# Designing a minibinder against dienelactone hydrolase

A tryptophan sits beside a proline in a surface loop of our target, dienelactone hydrolase from Actinomycetes. Nearby lie further tryptophans and a helix bearing acidic residues, alanines and an arginine. A 69-residue helical minibinder faces this site with its helices 1 and 3.

Target sequence: MAEIVLFHHALGLTSGVQEFAGALQDAGHTVHTPDLFEGRLFDVVEDGVAFAAETGRETLGARAGAAVESLPPDLVYAGMSMGCAYATQLLLTRPGGRGAFYLYGAVDPAWWEARWPAGVPAQAHQTADDPWREQEAEEGFEARVPDAELFVYEGDTHLFADPSTQDFDPVAAALAMERIQEFLGRL

Starting binder: MTLPERKENIFIVEKLLEKLERQSDDPAEVAYLAAQVDYVKNNDVSEDTFRKLILAIVAALIREREANQ

Predicted complex (target, then binder):
């Protein structure tokens, strides 16, 4: 059983993100889903990207930090797309993290000028033809996270695991969830 | 601006521009925004400069989307 903090993607804290968290909760995990957008929702990724840019990283980062401030140190940090950066920042700066999993992106610890903490495994999940794929970050993830697992699914949508979006791919989503549940069971 | 923030900003403007290049019928606007992306990749600019560029490219994407409805 794990205690997880899950940071949403650029469309906001959608009902699909909440459904994803619900599947983990049904398996017996504790899941925190901070709402970095304070109730704002978008239908298109670039509109959410614009909102995030207007809000500013300092503000969003402060919201992410506040969400975990009172939580125990032994969290699993999870991120979706833009949320991957906030999850990683917190994992690298708080003691005792148990692991990380990422959807719709991967992270390179070298960008934070940091070493990945020893013994902390991570998974990343994305589709092969995701228009937001970032090859440099994927290479850094595999090179600098010792227990990295990168799963690439057939498909061309970004938010493939969010059933509230037009990107939803139920086959890829089910495979990703299965792998995440198995990952959490190993911690 | 930190290194991960700068790298993320560059990634965002590059991906937004790539999408605009595929969808736009306005080559002058694309060329202008492409030059701005090239400038921010090669110069030490503020977070505010990146924010304005992100918003400019998204505004262009919104106009293209609405024109195609």
């Amino acid at each position: 059983m794990a205690e997880i903090v899950l940071f949403h993607h650029a469309l906001g804290l959608t009902s699909g993100v909440q459904e994803f968290a619900g599947a983990l909760q049904d398996a017996g995990h504790t899941v925190h889903t901070p709402d970095l957008f304070e109730g704002r929702l978008f239908d298109v990724v670039e509109d959410g990207v614009a909102f995030a840019a207007e809000t500013g990283r300092e503000t969003l980062g402060a919201r992410a930090g506040a969400a975990v401030e009172s939580l125990p140190p032994d969290l699993v940090y999870a991120g979706m797309s833009m949320g991957c950066a906030y999850a990683t920042q917190l994992l690298l700066t708080r003691p005792g993290g148990r692991g990380a999993f990422y959807l719709y992106g991967a992270v390179d610890p070298a960008w934070w000028e940091a070493r990945w903490p020893a013994g902390v495994p991570a998974q990343a999940h994305q589709t092969a033809d995701d228009p937001w794929r970032e090859q440099e970050a994927e290479e850094g993830f595999e090179a600098r996270v010792p227990d990295a697992e990168l799963f690439v699914y057939e498909g061309d949508t970004h938010l493939f695991a969010d059933p509230s979006t037009q990107d939803f791919d139920p086959v890829a989503a089910a495979l990703a969830m299965e792998r995440i549940q198995e990952f959490l069971g190993r911690l | 601006m930190t290194l991960p923030e700068r790298k993320e900003n560059i990634f965002i403007v590059e991906k937004l521009l790539e999408k605009l290049e595929r969808q736009s019928d306005d080559p002058a606007e694309v060329a202008y925004l492409a030059a701005q992306v090239d400038y921010v990749k090669n110069n030490d600019v503020s977070e505010d400069t990146f924010r304005k560029l992100i918003l400019a490219i998204v505004a262009a994407l919104i106009r293209e989307r609405e024109a195609n409805q």

Every structure and every change in binding described here comes from a computer model rating predicted interfaces, and none is measured. Each candidate edits the binder and is compared with the current lead, initially the starting design. Edits come in pairs, so their individual effects often remain uncertain.

## Helix 1 and the W132 loop

What do E8->Q and F11->H do in helix 1?

Prediction: Computed binding goes up, and this candidate becomes the current lead. Binder Q8 hydrogen-bonds to target R57, replacing the glutamate's packing and salt bridge. Like phenylalanine, H11 rests against target W132 and E134, but its polar ring adds a hydrogen bond to the W132 backbone. Binder K15 also gains packing against target P131. The histidine's bond may explain the gain, though neither edit is tested alone.

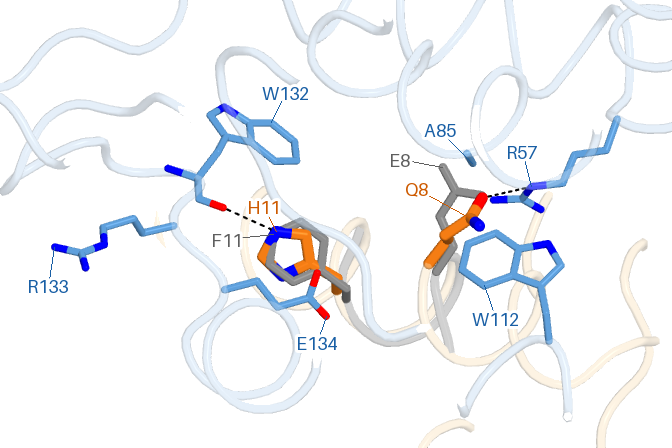
F11->H and E8->Q near target R57, W132 and E134, with old side chains gray, new ones orange and target residues blue. Only one of the repeated predictions is pictured each time, with dashes for its possible hydrogen bonds; the text follows the consensus of the predictions, so the two can differ.

How does the binder fare with H11->M and K15->M, a helical turn apart?

Prediction: It is predicted to bind much more weakly. M11 only grazes target W132, losing the histidine's hydrogen bond and its contact with target E134. M15 still lies against target P131 and W132 but lacks lysine's bond to the P131 backbone. This loop seems to need polar partners as well as packing.

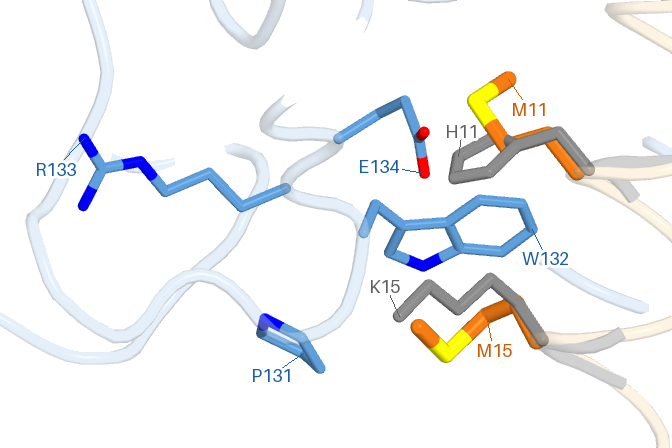
K15->M and H11->M beside target P131, W132 and E134.

What follows from E5->I and L16->E in helix 1?

Prediction: The pair is expected to hurt badly. The model finds no reliable placement for the binder, so new contacts are unknown. In the current lead, E5 touches target R57, while L16 sits against target E46 and W132. A glutamate at 16 could be repelled by E46.

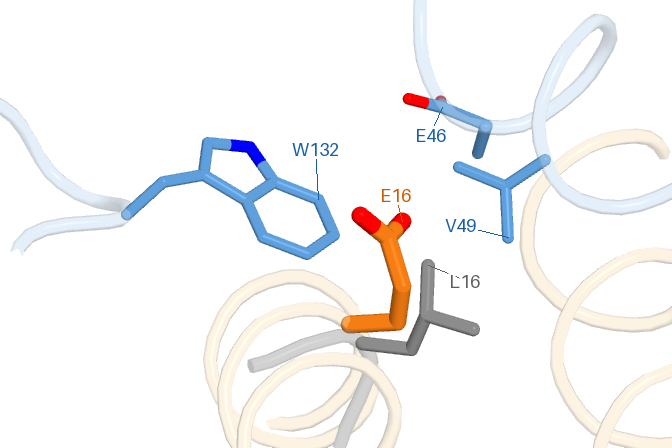
L16->E, overlaid on the current lead's pose, near target E46, V49 and W132.

## Helix 3 and the acidic patch

Do R51->K and I57->L in helix 3 make a difference?

Prediction: Computed binding is about the same, and the current lead stays. Binder K51 lies against target A53 as the arginine does, offering a similarly long, positive side chain. Neither residue at binder position 57 makes lasting contact with the target.

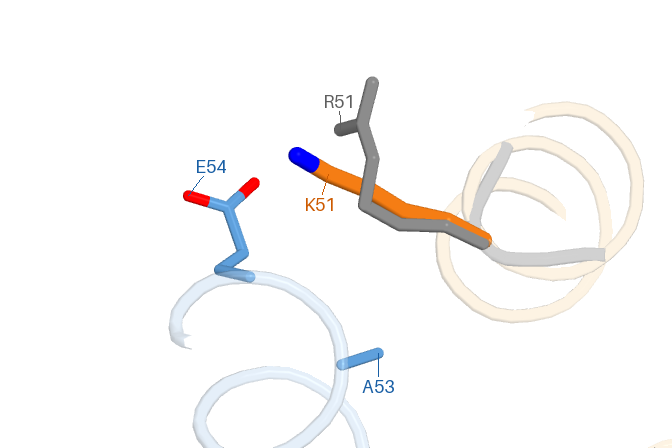
R51->K beside target A53 and E54.

What about V58->F and I62->M, farther along helix 3?

Prediction: Predicted binding is much weaker. Binder V58 fits against target E46 and A50; the phenylalanine keeps those contacts and reaches D47. Binder position 62 only brushes D47 either way, and binder I12 picks up target V49. Added contact does not explain a loss, but the ring may crowd a space suited to valine.

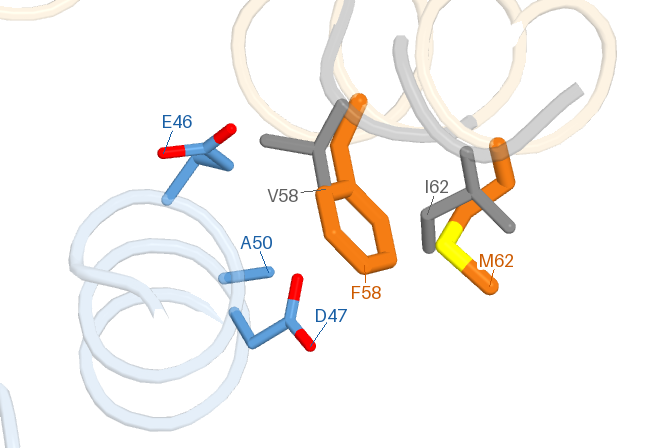
V58->F and I62->M near target E46, D47 and A50.

What happens with K15->N in helix 1 and R65->E in helix 3?

Prediction: This candidate is far inferior by the score, and its binding position cannot be trusted. In the current lead, R65 leans on target V44 and forms salt bridges with E46 and D47, so glutamate would bring negative charge to an acidic patch. Asparagine may also be too short for binder K15's bond to target P131.

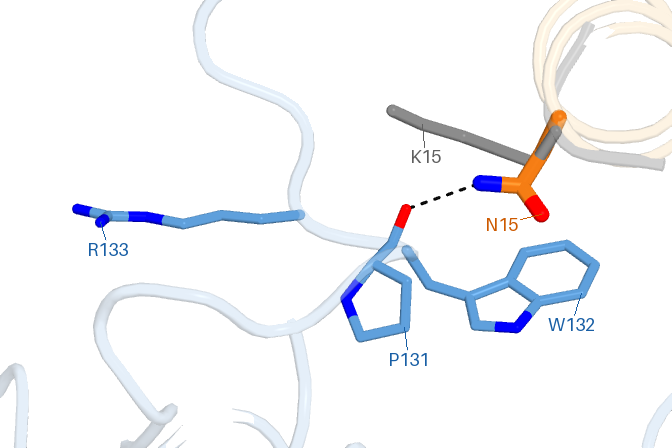
K15->N beside target P131, W132 and R133.

And K19->Y in helix 1 together with R65->K?

Prediction: Computed binding goes down sharply. Binder Y19 gains packing and a hydrogen bond with target W132 and still touches E46, but gives up lysine's salt bridge there. Binder K65 pairs only with target E46, losing D47 and V44, and binder L16 leaves W132. The new contacts apparently cannot make up for reduced charge pairing.

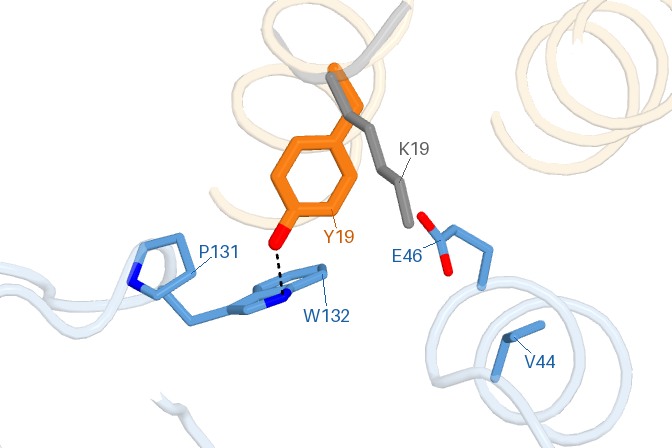
K19->Y among target V44, E46, P131 and W132.

## Around P131, R57 and the alanine surface

How do N9->R and K15->Y in helix 1 turn out?

Prediction: The candidate is predicted to bind far more weakly, and the model cannot settle on a complex. Binder N9 hydrogen-bonds to target R57 in the current lead, and a second arginine could be repelled there. A rigid tyrosine may also struggle to reproduce binder K15's reach to the target's P131 backbone.

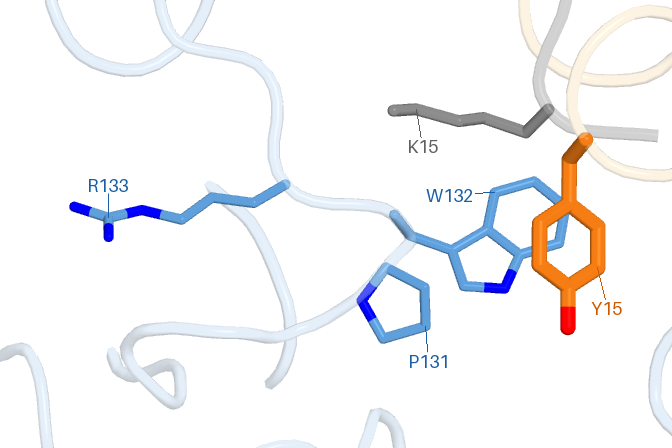
K15->Y beside target P131, W132 and R133.

What is the effect of K15->I in helix 1 with L55->M in helix 3?

Prediction: Predicted binding is weaker. Binder I15 touches target W132 but loses both packing and hydrogen bonding with P131. M55 keeps the leucine's contact with target A50 but not E54. Binder L16 also leaves target W132, while I12 gains V49. Hydrophobic character alone seems insufficient at these positions.

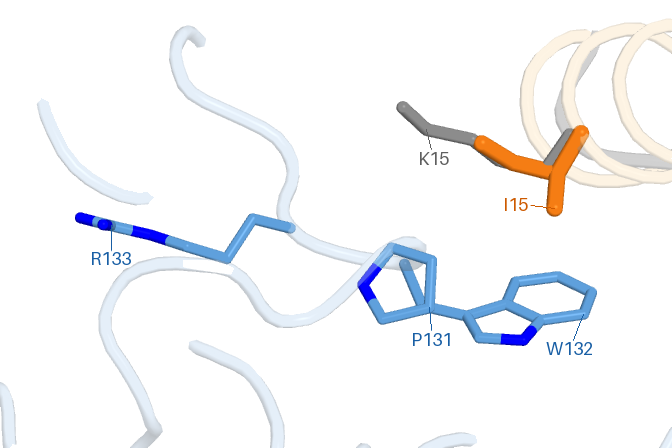
K15->I beside target P131 and W132.

What comes of N9->M in helix 1 and R51->S in helix 3?

Prediction: These edits are expected to hurt. M9 loses the asparagine's hydrogen bond to target R57 and finds no stable partner, while the short S51 hardly reaches target A53. Binder E5 gains a salt bridge to R57 and binder E47 a bond to its backbone, apparently without offsetting the losses.

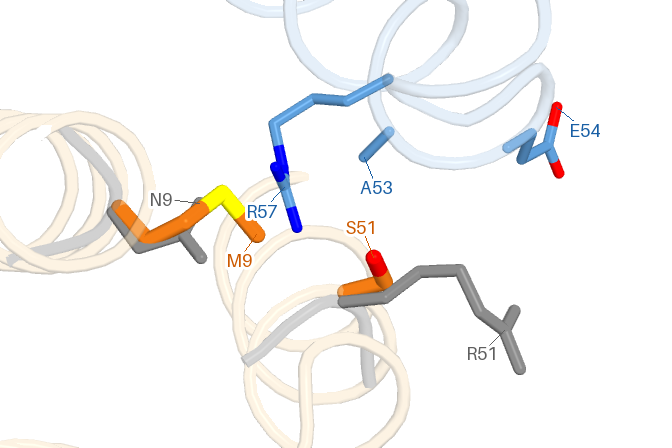
R51->S and N9->M near target A53, E54 and R57.

How does E5->D in helix 1 combine with I57->L in helix 3?

Prediction: Computed binding barely moves, so neither edit is kept. The shorter D5 retains its charge and still touches target R57, while binder L57 has no consistent target contact. Binder Q8 gains packing against R57, and binder L16 loses target E46.

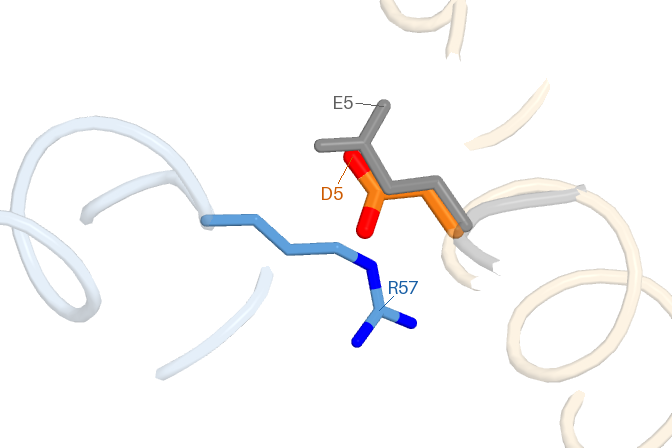
E5->D beside target R57.

What do Q8->D in helix 1 and L55->I in helix 3 change?

Prediction: The candidate is level with the current lead by the score and is not adopted. Binder D8 trades glutamine's hydrogen bond for packing and a salt bridge with target R57. I55 keeps target E54 but loses A50. A polar or acidic partner for R57 may serve about equally here.

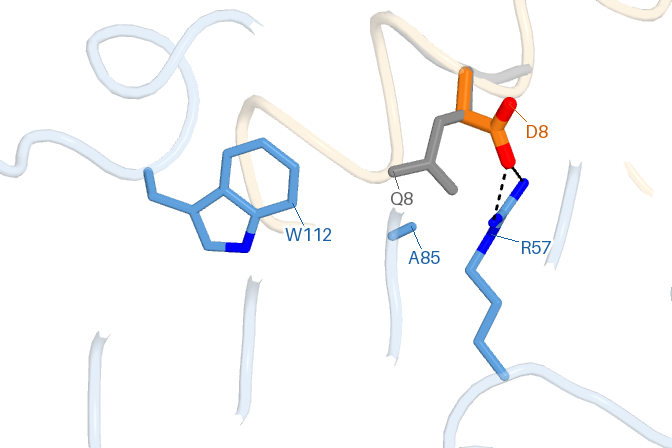
Q8->D near target R57, A85 and W112.

Where do L55->D and V58->Y in helix 3 leave the binder?

Prediction: Its predicted binding is far weaker. D55 loses the leucine's packing on target A50 and E54, and its charge may be unwelcome beside E54. Y58 keeps target E46 and A50 and adds packing and a hydrogen bond with D47. Binder L61 loses target E46 while I12 gains V49, suggesting a shifted fit.

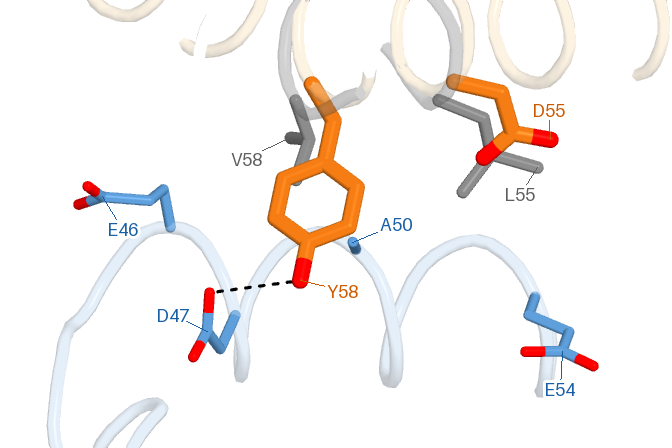
V58->Y and L55->D against target E46, D47, A50 and E54.

## From W111 across to helix 3

What about E5->W and K7->H, near the start of helix 1?

Prediction: Computed binding is essentially unchanged, and the current lead stays. Binder W5 touches target R57 as the glutamate does. H7 remains against target W111, exchanging lysine's salt bridge with E136 for packing and a hydrogen bond with E134. Binder M1 gains target Q89, T93 and W112, while L3 loses W111. These trades appear to cancel.

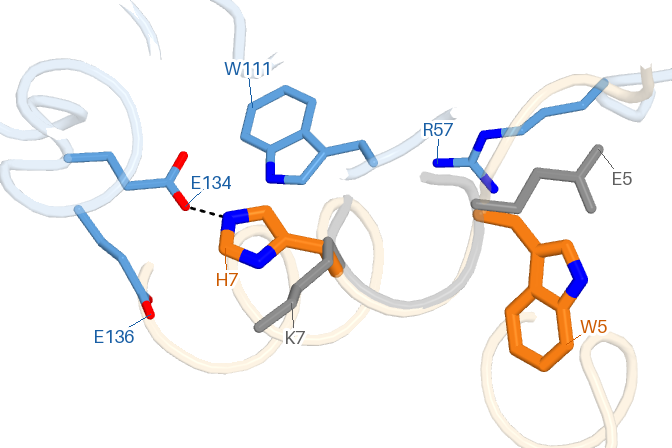
K7->H and E5->W near target R57, W111, E134 and E136.

How do the neighbouring edits P4->A and E5->D perform?

Prediction: This candidate is predicted to bind more tightly and becomes the current lead. Binder A4 keeps proline's packing against target W111 and W112 and adds a backbone-to-backbone hydrogen bond with W111, plausibly because alanine has the amide hydrogen that proline lacks. D5 still touches target R57, though binder Q8 loses its bond there. E5->D made little difference in its earlier pairing, which points toward A4 without isolating it.

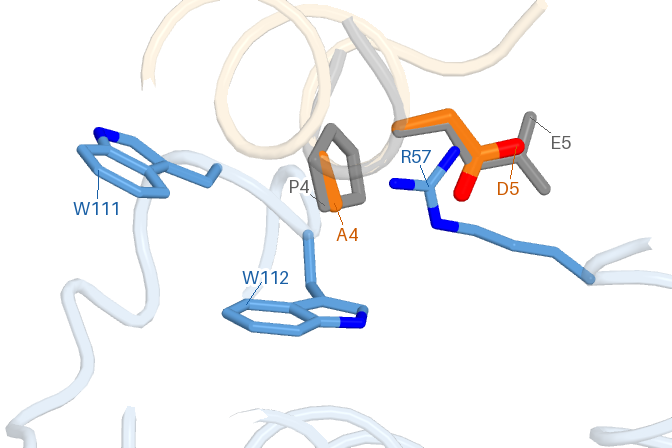
P4->A and E5->D near target R57, W111 and W112.

What results from K7->D and K15->R in helix 1?

Prediction: Computed binding goes down. Binder D7 stays against target W111 and hydrogen-bonds to it, but forfeits the salt bridge with E136. R15 touches target W132 yet loses P131 entirely, suggesting that positive charge alone cannot reproduce lysine's fit. Binder L3 gains contact with target E113.

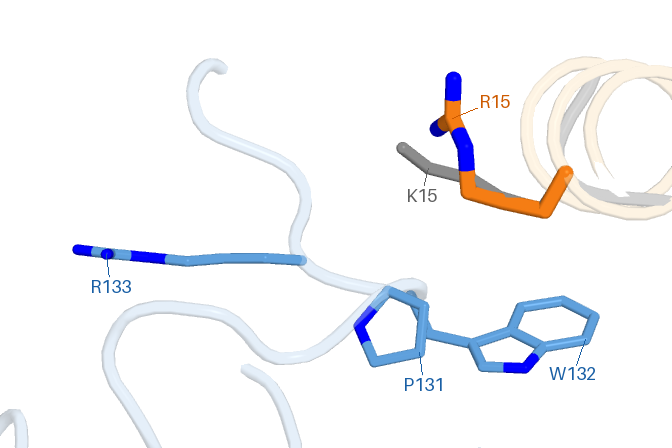
K15->R beside target P131, W132 and R133.

What happens when N9->K in helix 1 accompanies V58->Y in helix 3?

Prediction: The candidate is inferior by the score. K9 merely skims target R57, losing the asparagine's hydrogen bond, and Y58 again bonds to target D47. Binder D5 and Q8 gain polar links to R57, but binder E47 loses its salt bridge there. Binder I12 gains target V49, while L61 and R65 lose packing on target E46 and V44, respectively. The ring may again be displacing helix 3.

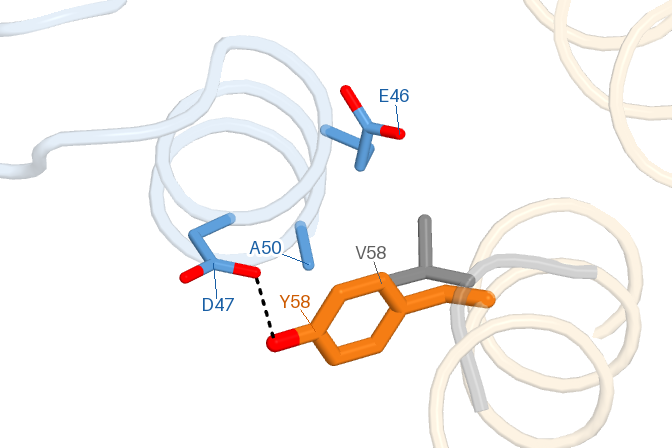
V58->Y against target E46, D47 and A50.

Do E21->Q in helix 1 and R51->K in helix 3 alter the picture?

Prediction: Predicted binding holds about steady, and neither edit is kept. Binder position 21 has no persistent target contact in either form. K51 still rests on target A53, replacing arginine's bond to that backbone with packing and a salt bridge at target E54, seemingly an even exchange.

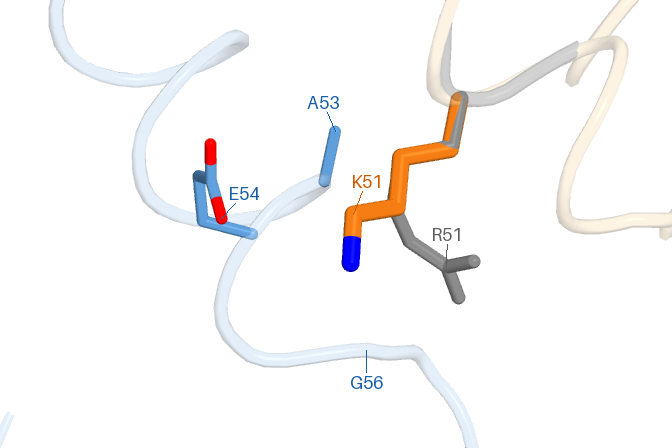
R51->K near target A53, E54 and G56.

## The whole interface

The best design carries P4->A, E5->D, E8->Q and F11->H. It is predicted to bind much more tightly than the starting design, and its interface is modelled with confidence.

Final binder: MTLADRKQNIHIVEKLLEKLERQSDDPAEVAYLAAQVDYVKNNDVSEDTFRKLILAIVAALIREREANQ

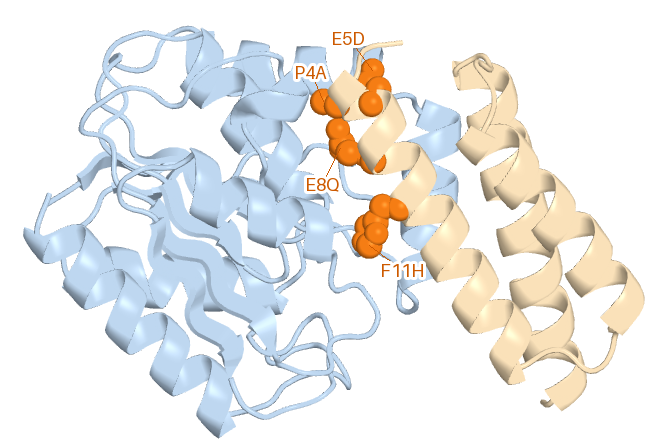
The final complex, with the target pale blue, the binder pale orange and side chains that differ from the start shown as orange spheres.

What does this target want? Along binder helix 1, the predictions favor packing combined with hydrogen bonds to the target's backbone: alanine at 4 against W111, histidine at 11 against W132, and lysine at 15 reaching P131. Target R57 is well served by the binder's neutral, polar N9 and acidic E47, and the target's E46/D47 patch by the binder's positive K19 and R65.

Between these polar anchors, the predictions favor moderately sized hydrophobic residues: leucine at binder position 16, leucine or isoleucine at 55, and valine at 58. Position 51 accepts arginine or lysine, and positions 5, 7 and 8 allow some variation.

With the caution that edits were paired, the predictions argue against replacing binder N9 or K15, placing an aromatic ring at 58, or putting acidic residues at 7, 16, 55 or 65, where they approach the target's own negative charges.